Antibody Fv design against a Bacillales flavin reductase

An arginine in a loop of this Bacillales flavin reductase was the site's most distinctive residue, met by both CDR-H1 and CDR-H3 of the starting antibody Fv. All structures and outcomes described here were predicted by a model, and none was tested by experiment.

Target sequence: MNFDSREFRNAMGRFSTGVTVITVKGEEDVHAMTANAFSSVSLEPPIILICIDHRAKCLDLITKTGYFGVNFLKAEQINISKLFANQKVNEKPEFSFEITEEGVPLLDDALANLKCKVVKELEMGDHTVFFGEVLGLKNNEGSPLCFFQGKYRQLAENEAIV

Starting design: VH: EVQLVESGGGLVRPGRSLRLSCTVSGFKFKRYGMSWVRQAPGKGLEWISFIGSKANGGTKEYAASVKGRFTISRDDSKNIAYLQMNSLKTEDTAVYYCTRGNKNPAFPYGPDFMDVWGQGTTVTVSS VL: DIQMTQSPSSLSASVGDRVTITCRTSQDIEGDLAWYQQKPGKAPKLLIFDADSLHTGVPSRFSGSGSGTVFTLTISSLQPEDFAAYYCQQNDYYPRTFGQGTRLEIK

Co-folded model of the target and the binder:
């Protein structure tokens, strides 16, 4: 069976995801990028993964520092997502980061934050998979920002399927 | 500073060959695909060739107008992309631009767009 | 090959005008369209990628919209430095194809 890159992207878009902002400390600043290539991996120890394109500025910083933040976005944070995805925003969003003891930037008011230490990185084609042990986390109330078929989405209220 | 500098253009007779070079600096060349785009005098832009990064399998693509005559290549150790142009025709007369392929890295699967262009090198094919 | 047709082919407008350039494709390319600006004697530069995303450093008066087969580039308040040719380009399929160009002249 043959397929082209358009067909592959269409197939991947059918798997709905949340939206994250990956954060890492540079020499004097915080670098951030929007991403949806995230998965939980293990409970004990608590491990997650992210997949970072080799052309992303964050890639080399994560390798250098050995730490990164994963910040799940709320539905109302779509402009923060667009900003860190290098997309046009009509209204510049207000946001801030707190830096942890380990030097991990975490986005204030996110739906959840994970501070992560890299335990393995694996080059796979044009991406690097970073496995991160979760050193700490914070959960907040809110509805998730979602992504499906190339579009931002949100959950409808009171529409849980029992 | 990201730069792409083309060289190797000139005046040649039909049927002859030229090799264009695109020397890059200011970024990690091996991670990017590269394209050649040409513009005949007074005409629009024509995409003519692409070479992917080695991580993308080093895929090569050509426009029908140059397929079989032109060969794109790259040397990641020297930060140079090449366009070997054989069997040149008068209709190959153009300014030749090299371009860097990029994508929005925020979501993992997107198509490349040409975010950085060189200043171009002129190829004139006439008798 | 995907045919890209721009309209108008040329356009004269005054500083401060709102201008719109349309790009039509011969088949559905979803959002895989870029817009380039080329000033006389210069290399093209990227304005818009993914149909509606503004490239870094491009003034906010530029915007893109559309999906499928019809796309637009809009300049909300034309400036003297916007005198240029504008090209759409699809990057969904090989071979990559450009529109024929739109020449924007300042009245």
């Amino acid at each position: 069976m043959n397929f082209d890159s358009r067909e592959f992207r269409n197939a991947m878009g059918r798997f709905s995801t949340g939206v994250t902002v990956i954060t890492v400390k540079g020499e004097e600043d915080v670098h951030a990028m929007t991403a949806n290539a995230f998965s939980s991996v293990s409970l004990e120890p608590p491990i997650i993964l992210i997949c970072i394109d080799h052309r992303a500025k964050c890639l080399d910083l994560i390798t250098k520092t050995g730490y990164f933040g994963v910040n799940f976005l709320k539905a109302e944070q779509i402009n923060i997502s667009k900003l860190f995805a290098n997309q046009k925003v009509n209204e510049k969003p207000e946001f801030s980061f707190e830096i942890t003891e380990e030097g991990v930037p975490l986005l204030d008011d996110a739906l959840a934050n994970l501070k992560c230490k890299v335990v393995k990185e694996l080059e796979m084609g044009d991406h690097t998979v970073f496995f991160g042990e979760v050193l700490g986390l914070k959960n907040n109330e809110g509805s998730p920002l979602c992504f499906f078929q190339g579009k931002y989405r949100q959950l409808a209220e009171n529409e849980a399927i029992v | 500073e990201v730069q792409l500098v083309e060289s190797g253009g000139g005046l040649v007779r039909p049927g002859r060959s030229l090799r264009l070079s695109c020397t890059v600096s200011g970024f990690k060349f091996k991670r990017y695909g590269m394209s050649w785009v040409r513009q005949a005098p007074g005409k629009g832009l024509e995409w003519i060739s692409f070479i992917g990064s080695k991580a993308n399998g080093g895929t090569k693509e050509y426009a029908a107008s140059v397929k079989g005559r032109f060969t794109i290549s790259r040397d990641d150790s020297k930060n140079i992309a090449y366009l070997q142009m054989n069997s040149l025709k008068t209709e190959d007369t153009a300014v030749y631009y090299c371009t860097r392929g990029n994508k929005n890295p925020a979501f993992p699967y997107g198509p490349d767009f040409m975010d950085v262009w060189g200043q171009g090198t002129t190829v004139t094919v006439s008798s | 090959d995907i045919q890209m047709t721009q309209s108008p082919s040329s356009l004269s407008a005054s500083v401060g005008d709102r201008v719109t350039i349309t790009c039509r494709t011969s088949q559905d390319i979803e959002g895989d369209l870029a817009w380039y600006q080329q000033k006389p004697g210069k290399a093209p530069k990227l304005l818009i990628f993914d149909a509606d995303s503004l490239h870094t450093g491009v003034p906010s008066r530029f915007s893109g919209s559309g999906s499928g087969t019809v796309f637009t580039l809009t300049i909300s308040s034309l400036q003297p430095e916007d005198f240029a040719a504008y090209y759409c380009q699809q990057n969904d399929y090989y071979p990559r194809t450009f529109g024929q160009g739109t020449r924007l002249e300042i009245k």

HC and LC mark the binder's heavy and light chains, and residues with neither label belong to the target. Numbering is sequential along each chain.

That arginine, Arg55, formed a salt bridge with HC Asp112, lay against HC Tyr32 and hydrogen-bonded to the backbone of HC Gly101. CDR-H3 also reached Thr34, Ala85 and Phe147, while acidic light-chain residues paired with Arg6 and Arg9.

The first design combined HC Pro111Tyr and LC Ser53Leu, replacing residues that rested on Arg9 and Gln87, respectively. What the pair did to this binder was to lower its predicted affinity sharply. The model could not place the antibody reliably, so crowding by the larger side chains was only a possible cause. The starting design was kept.

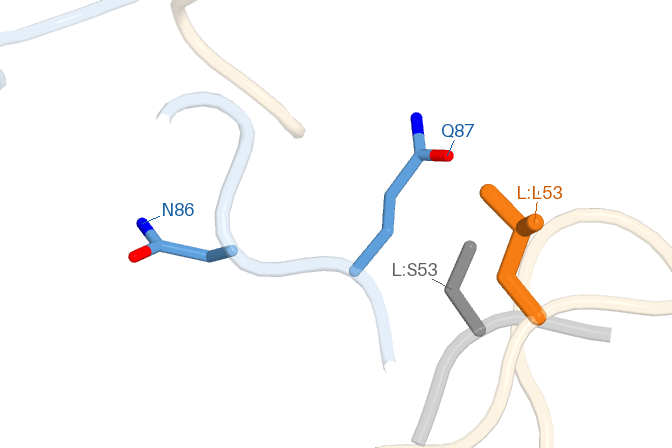
LC Ser53Leu near Asn86 and Gln87, with the old side chain gray, the new one orange and target residues blue. These views use one predicted model apiece and draw its polar contacts as dashes; the text goes by what most predictions agree on, which may be fewer bonds.

The second design made the single replacement LC Tyr93Arg in CDR-L3, where the tyrosine had no lasting contact with the target. According to the model, it likely enhanced binding greatly. The arginine formed a salt bridge with Asp4 and lay along Arg6. Its long, positively charged side chain probably supplied a partner for Asp4 that the acidic light-chain residues could not. This became the best design so far.

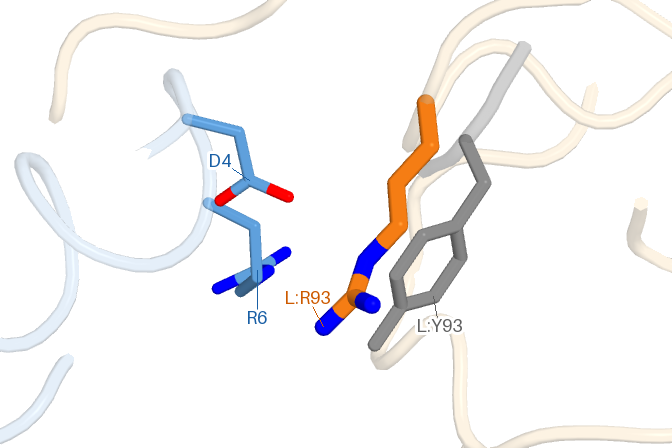
LC Tyr93Arg with target Asp4 and Arg6.

Next came HC Pro105Val in CDR-H3, where the proline sat against Asp53 and Ala56. Under this replacement, computed affinity held roughly steady. Valine kept both contacts and also reached Arg55, suggesting that either compact nonpolar side chain could fill the space. The replacement was not kept.

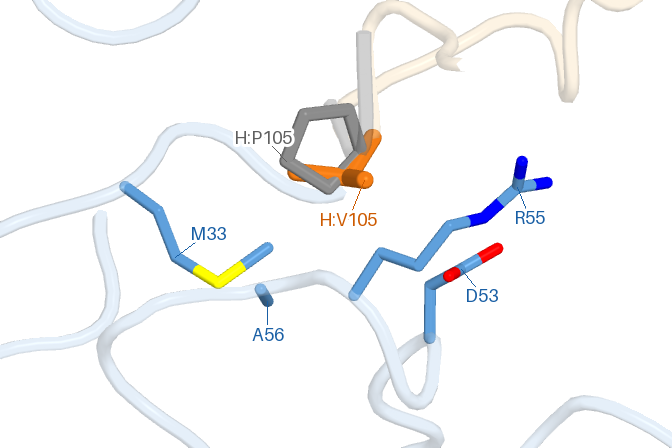
HC Pro105Val among target Met33, Asp53, Arg55 and Ala56.

The fourth design paired HC Arg31Lys with LC Glu30Asp. In CDR-H1, HC Arg31 had bridged to Asp60, leaned on His54 and hydrogen-bonded to that histidine's backbone; in CDR-L1, LC Glu30 had paired with Arg6. With these adopted, the target was expected to be held far more weakly. No dependable complex emerged. Both replacements preserved charge but shortened reach, so salt-bridge geometry may have mattered at either position. Both were discarded.

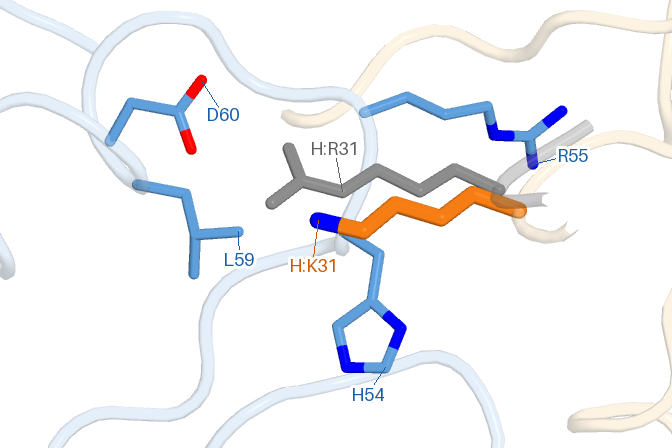
HC Arg31Lys with target His54, Arg55, Leu59 and Asp60.

The fifth design carried HC Pro105Val, HC Pro111Ala, HC Asp112Glu and LC Ser53Asn. The old residues touched, in order, Asp53 and Ala56, Arg9, Arg55, and the Asn86 backbone. The predicted effect on binding: little or none. Valine again added Arg55, glutamate kept the salt bridge, alanine only grazed Arg9, and asparagine rested on Gln87. HC Lys103 no longer packed against Asp53. Small gains and losses may have cancelled, and the best design so far stood.

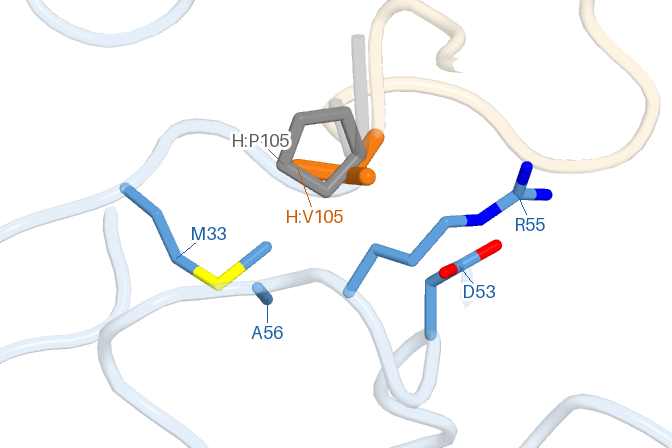
HC Pro105Val beside target Met33, Asp53, Arg55 and Ala56.

The sixth design tried HC Asn104Thr and LC Arg93Ala. The asparagine had hydrogen-bonded to the Ala85 backbone, and the arginine had engaged Asp4 and Arg6. Together the replacements cut this binder's modelled affinity steeply. The binding position became uncertain, and neither was kept. Losing the Asp4 salt bridge probably hurt, though the starting design had docked without it, so the shorter, branched threonine may also have disturbed CDR-H3.

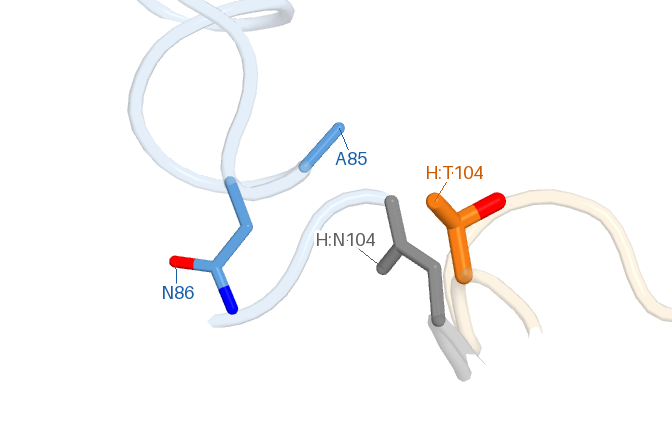
HC Asn104Thr near target Ala85 and Asn86.

The seventh design brought together HC Gly33Pro, HC Gly57Arg, HC Pro105Val and HC Ala106Ser. Neither glycine had a steady partner, HC Pro105 touched Asp53 and Ala56, and HC Ala106 touched Thr34 and Ala85. From what the model showed, the set likely enhanced binding. Serine kept alanine's contacts and added a hydrogen bond to the Thr34 backbone. HC Pro33 met Arg55, valine added Met33 and Arg55, and HC Ala55 reached Asp126, while HC Arg57 found no partner. Closer packing around Arg55 and a well-placed hydroxyl could both have contributed. All four replacements were carried forward.

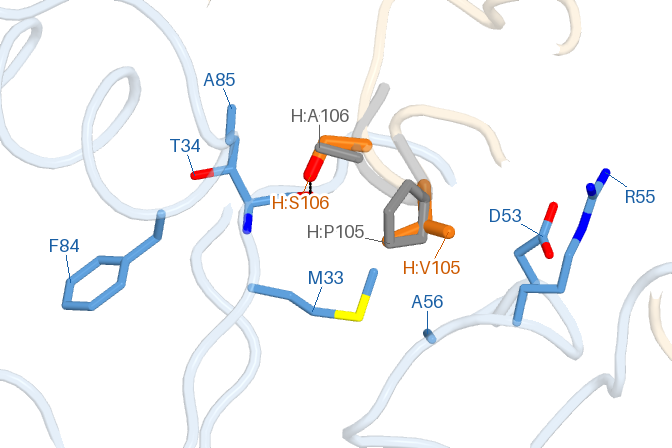
HC Ala106Ser and HC Pro105Val with target Met33, Thr34, Arg55 and Ala85.

The eighth design made HC Pro33Arg, HC Phe107Leu, LC Phe49Ile and LC Asp52Thr. HC Pro33 had touched Arg55, and HC Phe107 had nestled among Thr34, Asn36, Phe147 and Tyr152. Framework residue LC Phe49 had brushed Asn86, and LC Asp52 had met Lys88. Under these replacements, predicted affinity went far down. Leucine reached Val19 and bonded through its backbone to Gln87 but lost Tyr152, and the other replaced positions lost contact. Hydrogen bonds to Ala85 and Arg9 also vanished, suggesting that CDR-H3 had shifted, perhaps for want of the aromatic ring. The set was dropped.

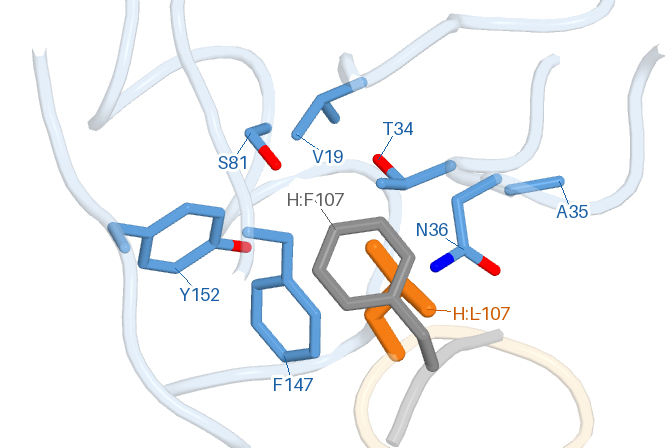
HC Phe107Leu among target Val19, Thr34, Asn36, Phe147 and Tyr152.

The ninth design, HC Asn102Gly, replaced a residue that only skimmed Arg55. With it adopted, the target was expected to be held about as tightly. Glycine skimmed Arg55 too, so the side chain apparently contributed little. Elsewhere LC Glu30 gained a hydrogen bond to Asn10, while some contacts with Arg6 and Arg9 lapsed. The asparagine stayed.

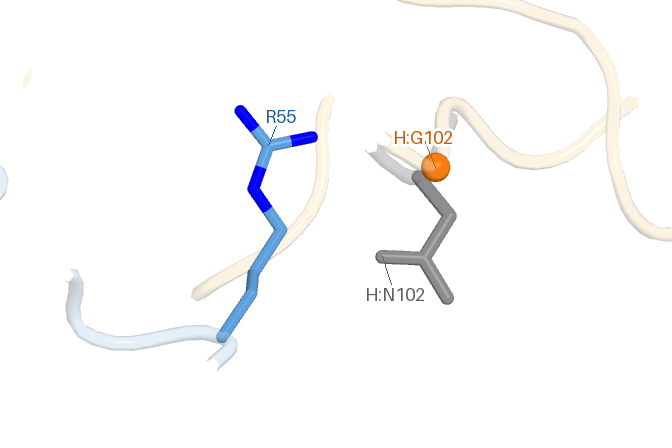
HC Asn102Gly beside target Arg55.

The tenth design combined HC Asn56Ser, at a CDR-H2 position without steady contact, and HC Gly110Ser, where glycine had grazed Arg9. The computed effect on binding: favorable. HC Ser56 lightly touched Asp126, and HC Ser110 had no consistent partner. HC Arg31 lost its hydrogen bond to His54, and HC Ala55 left Asp126. These contacts did not explain the gain. With both serines, this became the best design so far.

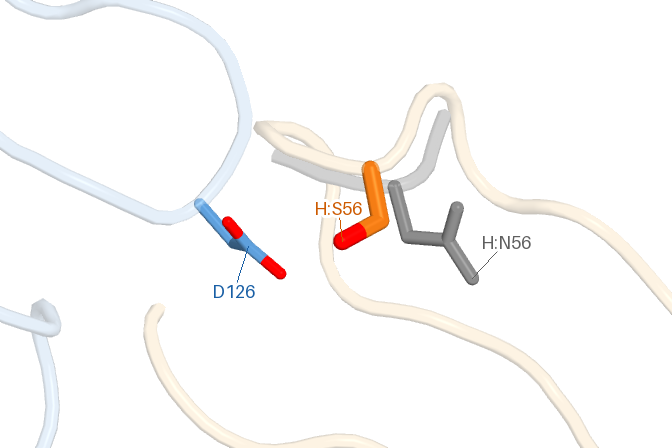
HC Asn56Ser near target Asp126.

The eleventh design introduced HC Tyr109Glu, HC Asp112Ser, LC Ser53Arg and LC Arg93Asn. The tyrosine had lain against Arg9 and Met12, the serine had bonded to the Asn86 backbone, and the aspartate and arginine had bridged to Arg55 and Asp4. What these did to the binder was to lower its predicted affinity greatly. Both salt bridges disappeared, and Arg55 also lost HC Pro33 and HC Gly101. HC Glu109 kept a backbone hydrogen bond to Arg9 but moved onto Gly13 and Phe147, while LC Arg53 met Gln87. The lost charge pairs and aromatic packing probably outweighed the new contacts. None was retained.

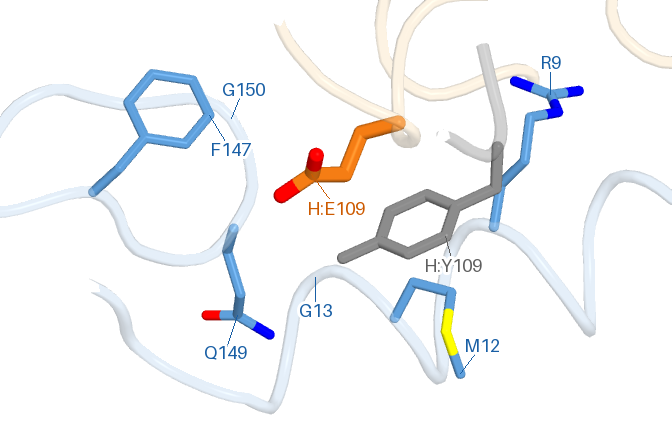
HC Tyr109Glu with target Arg9, Met12, Gly13 and Phe147, the old binder laid onto the new pose.

The twelfth design paired HC Arg31Gln with HC Ser106Tyr. The arginine had held His54 and Asp60, and the serine Thr34 and Ala85. By the model's account, the pair likely diminished binding severely. Glutamine lost the salt bridge and merely brushed His54 and Arg55, while tyrosine kept only Ala85. Either the missing charge or a ring too bulky to fit beside Thr34 could have been responsible. Both were set aside.

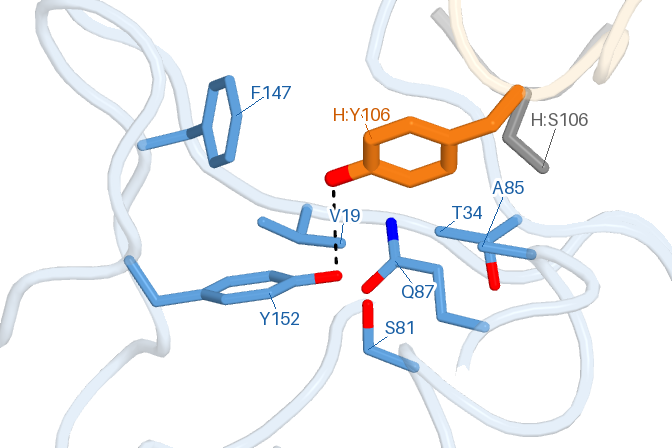
HC Ser106Tyr with target Thr34, Ala85, Gln87 and Phe147.

The thirteenth design used HC Arg31Tyr and HC Asp112Val, replacing the partners of Asp60 and Arg55. Under this pair, modelled affinity fell a long way. Tyrosine still lay on His54, but neither salt bridge survived, and Arg55 again lost HC Pro33 and HC Gly101. That repetition suggested that the acid at HC position 112 held Arg55 in place for its other partners. The best design so far was unchanged.

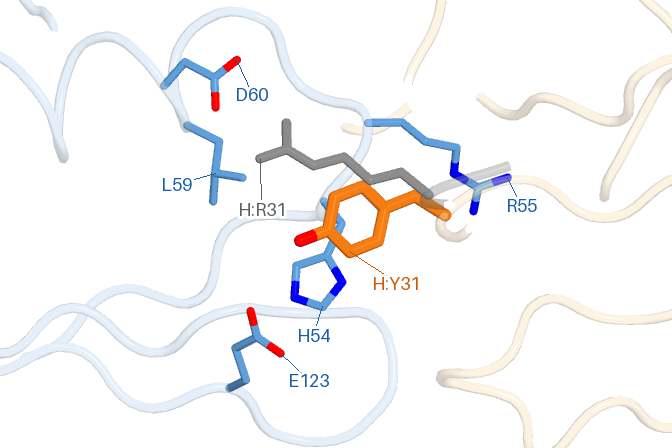
HC Arg31Tyr with target His54, Arg55 and Asp60.

The fourteenth design restored starting residues through HC Val105Pro, HC Ser106Ala, HC Ser110Gly and LC Arg93Tyr. The valine had touched Met33, Asp53, Arg55 and Ala56, HC Ser106 had bonded to Thr34, HC Ser110 had been free, and the arginine had bridged to Asp4. With these adopted, the target was expected to be held more weakly. Proline kept only Met33 and Ala56, alanine lost the hydrogen bond, and glycine grazed Arg9. Tyrosine hydrogen-bonded to Arg6, probably a poor exchange for the salt bridge. The reversions were not kept.

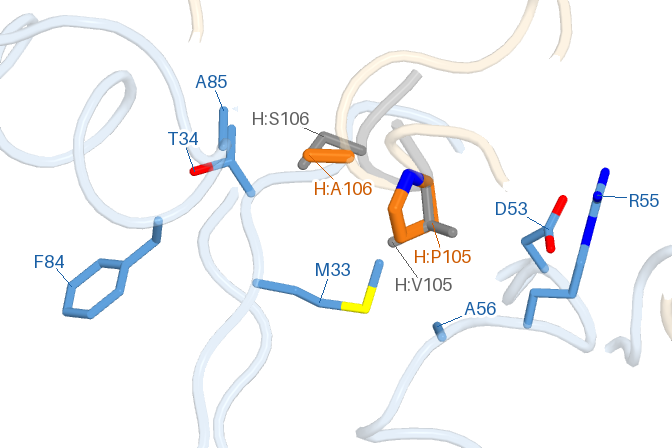
HC Ser106Ala and HC Val105Pro with target Met33, Thr34, Ala56 and Ala85.

The fifteenth design combined HC Arg31Ile, HC Ser106Thr, HC Tyr109Lys and LC Arg93Glu, at positions whose partners had included Asp60, Thr34, Met12 and Asp4, respectively. The predicted effect on binding: strongly unfavorable. Isoleucine lay against His54 and Arg55 without a salt bridge, threonine kept serine's packing without its hydrogen bond, lysine retained only a backbone bond to Arg9, and glutamate lost contact. Placing lysine near Arg9 and glutamate near Asp4 may have added repulsion. The set was discarded.

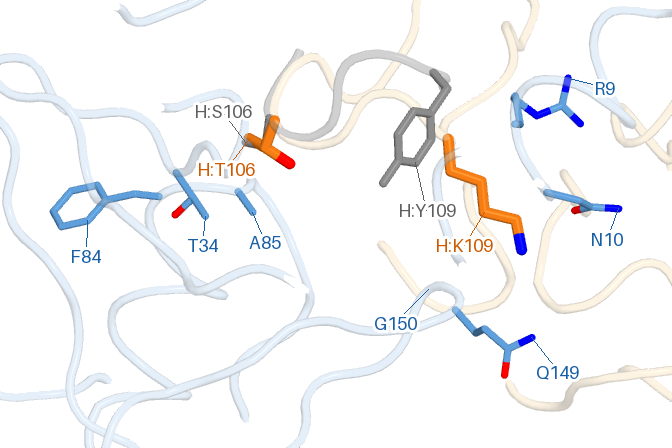
HC Ser106Thr and HC Tyr109Lys with target Arg9, Asn10, Thr34 and Ala85.

The tenth design was the best overall, with a confidently modelled interface and far better predicted binding than the start. It carried LC Tyr93Arg and the HC replacements Gly33Pro, Asn56Ser, Gly57Arg, Pro105Val, Ala106Ser and Gly110Ser.

Final design: VH: EVQLVESGGGLVRPGRSLRLSCTVSGFKFKRYPMSWVRQAPGKGLEWISFIGSKASRGTKEYAASVKGRFTISRDDSKNIAYLQMNSLKTEDTAVYYCTRGNKNVSFPYSPDFMDVWGQGTTVTVSS VL: DIQMTQSPSSLSASVGDRVTITCRTSQDIEGDLAWYQQKPGKAPKLLIFDADSLHTGVPSRFSGSGSGTVFTLTISSLQPEDFAAYYCQQNDRYPRTFGQGTRLEIK

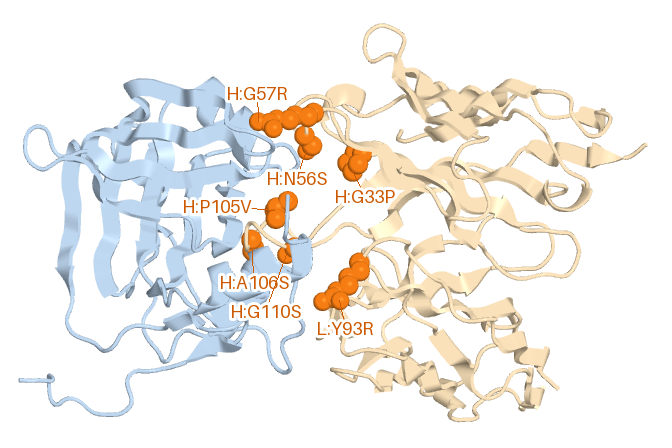
The final complex, with the target pale blue, the binder pale orange and side chains that differ from the start as orange spheres.

The predictions favored a binder that matched this target's charges locally. Arginine at LC 93, facing Asp4, gave the only gain traced to a single replacement. The preferred designs also set HC Lys28 and HC Arg31 against Asp60, an acid at HC 112 against Arg55, and LC Glu30, LC Asp32 and LC Asp92 against the patch formed by Arg6 and Arg9.

They also favored a close fit along CDR-H3: valine or proline at HC 105, a small residue at HC 106, where serine could bond to Thr34, and asparagine at HC 104 for the Ala85 backbone. Aromatic rings at HC 107 and HC 109 covered Phe147 and Met12. Although the losses all came from combined replacements, the predictions argued against removing or reversing the paired charges, shortening the side chains at HC 31 and LC 30, giving up those rings, or adding bulk at HC 106, HC 111 and LC 53.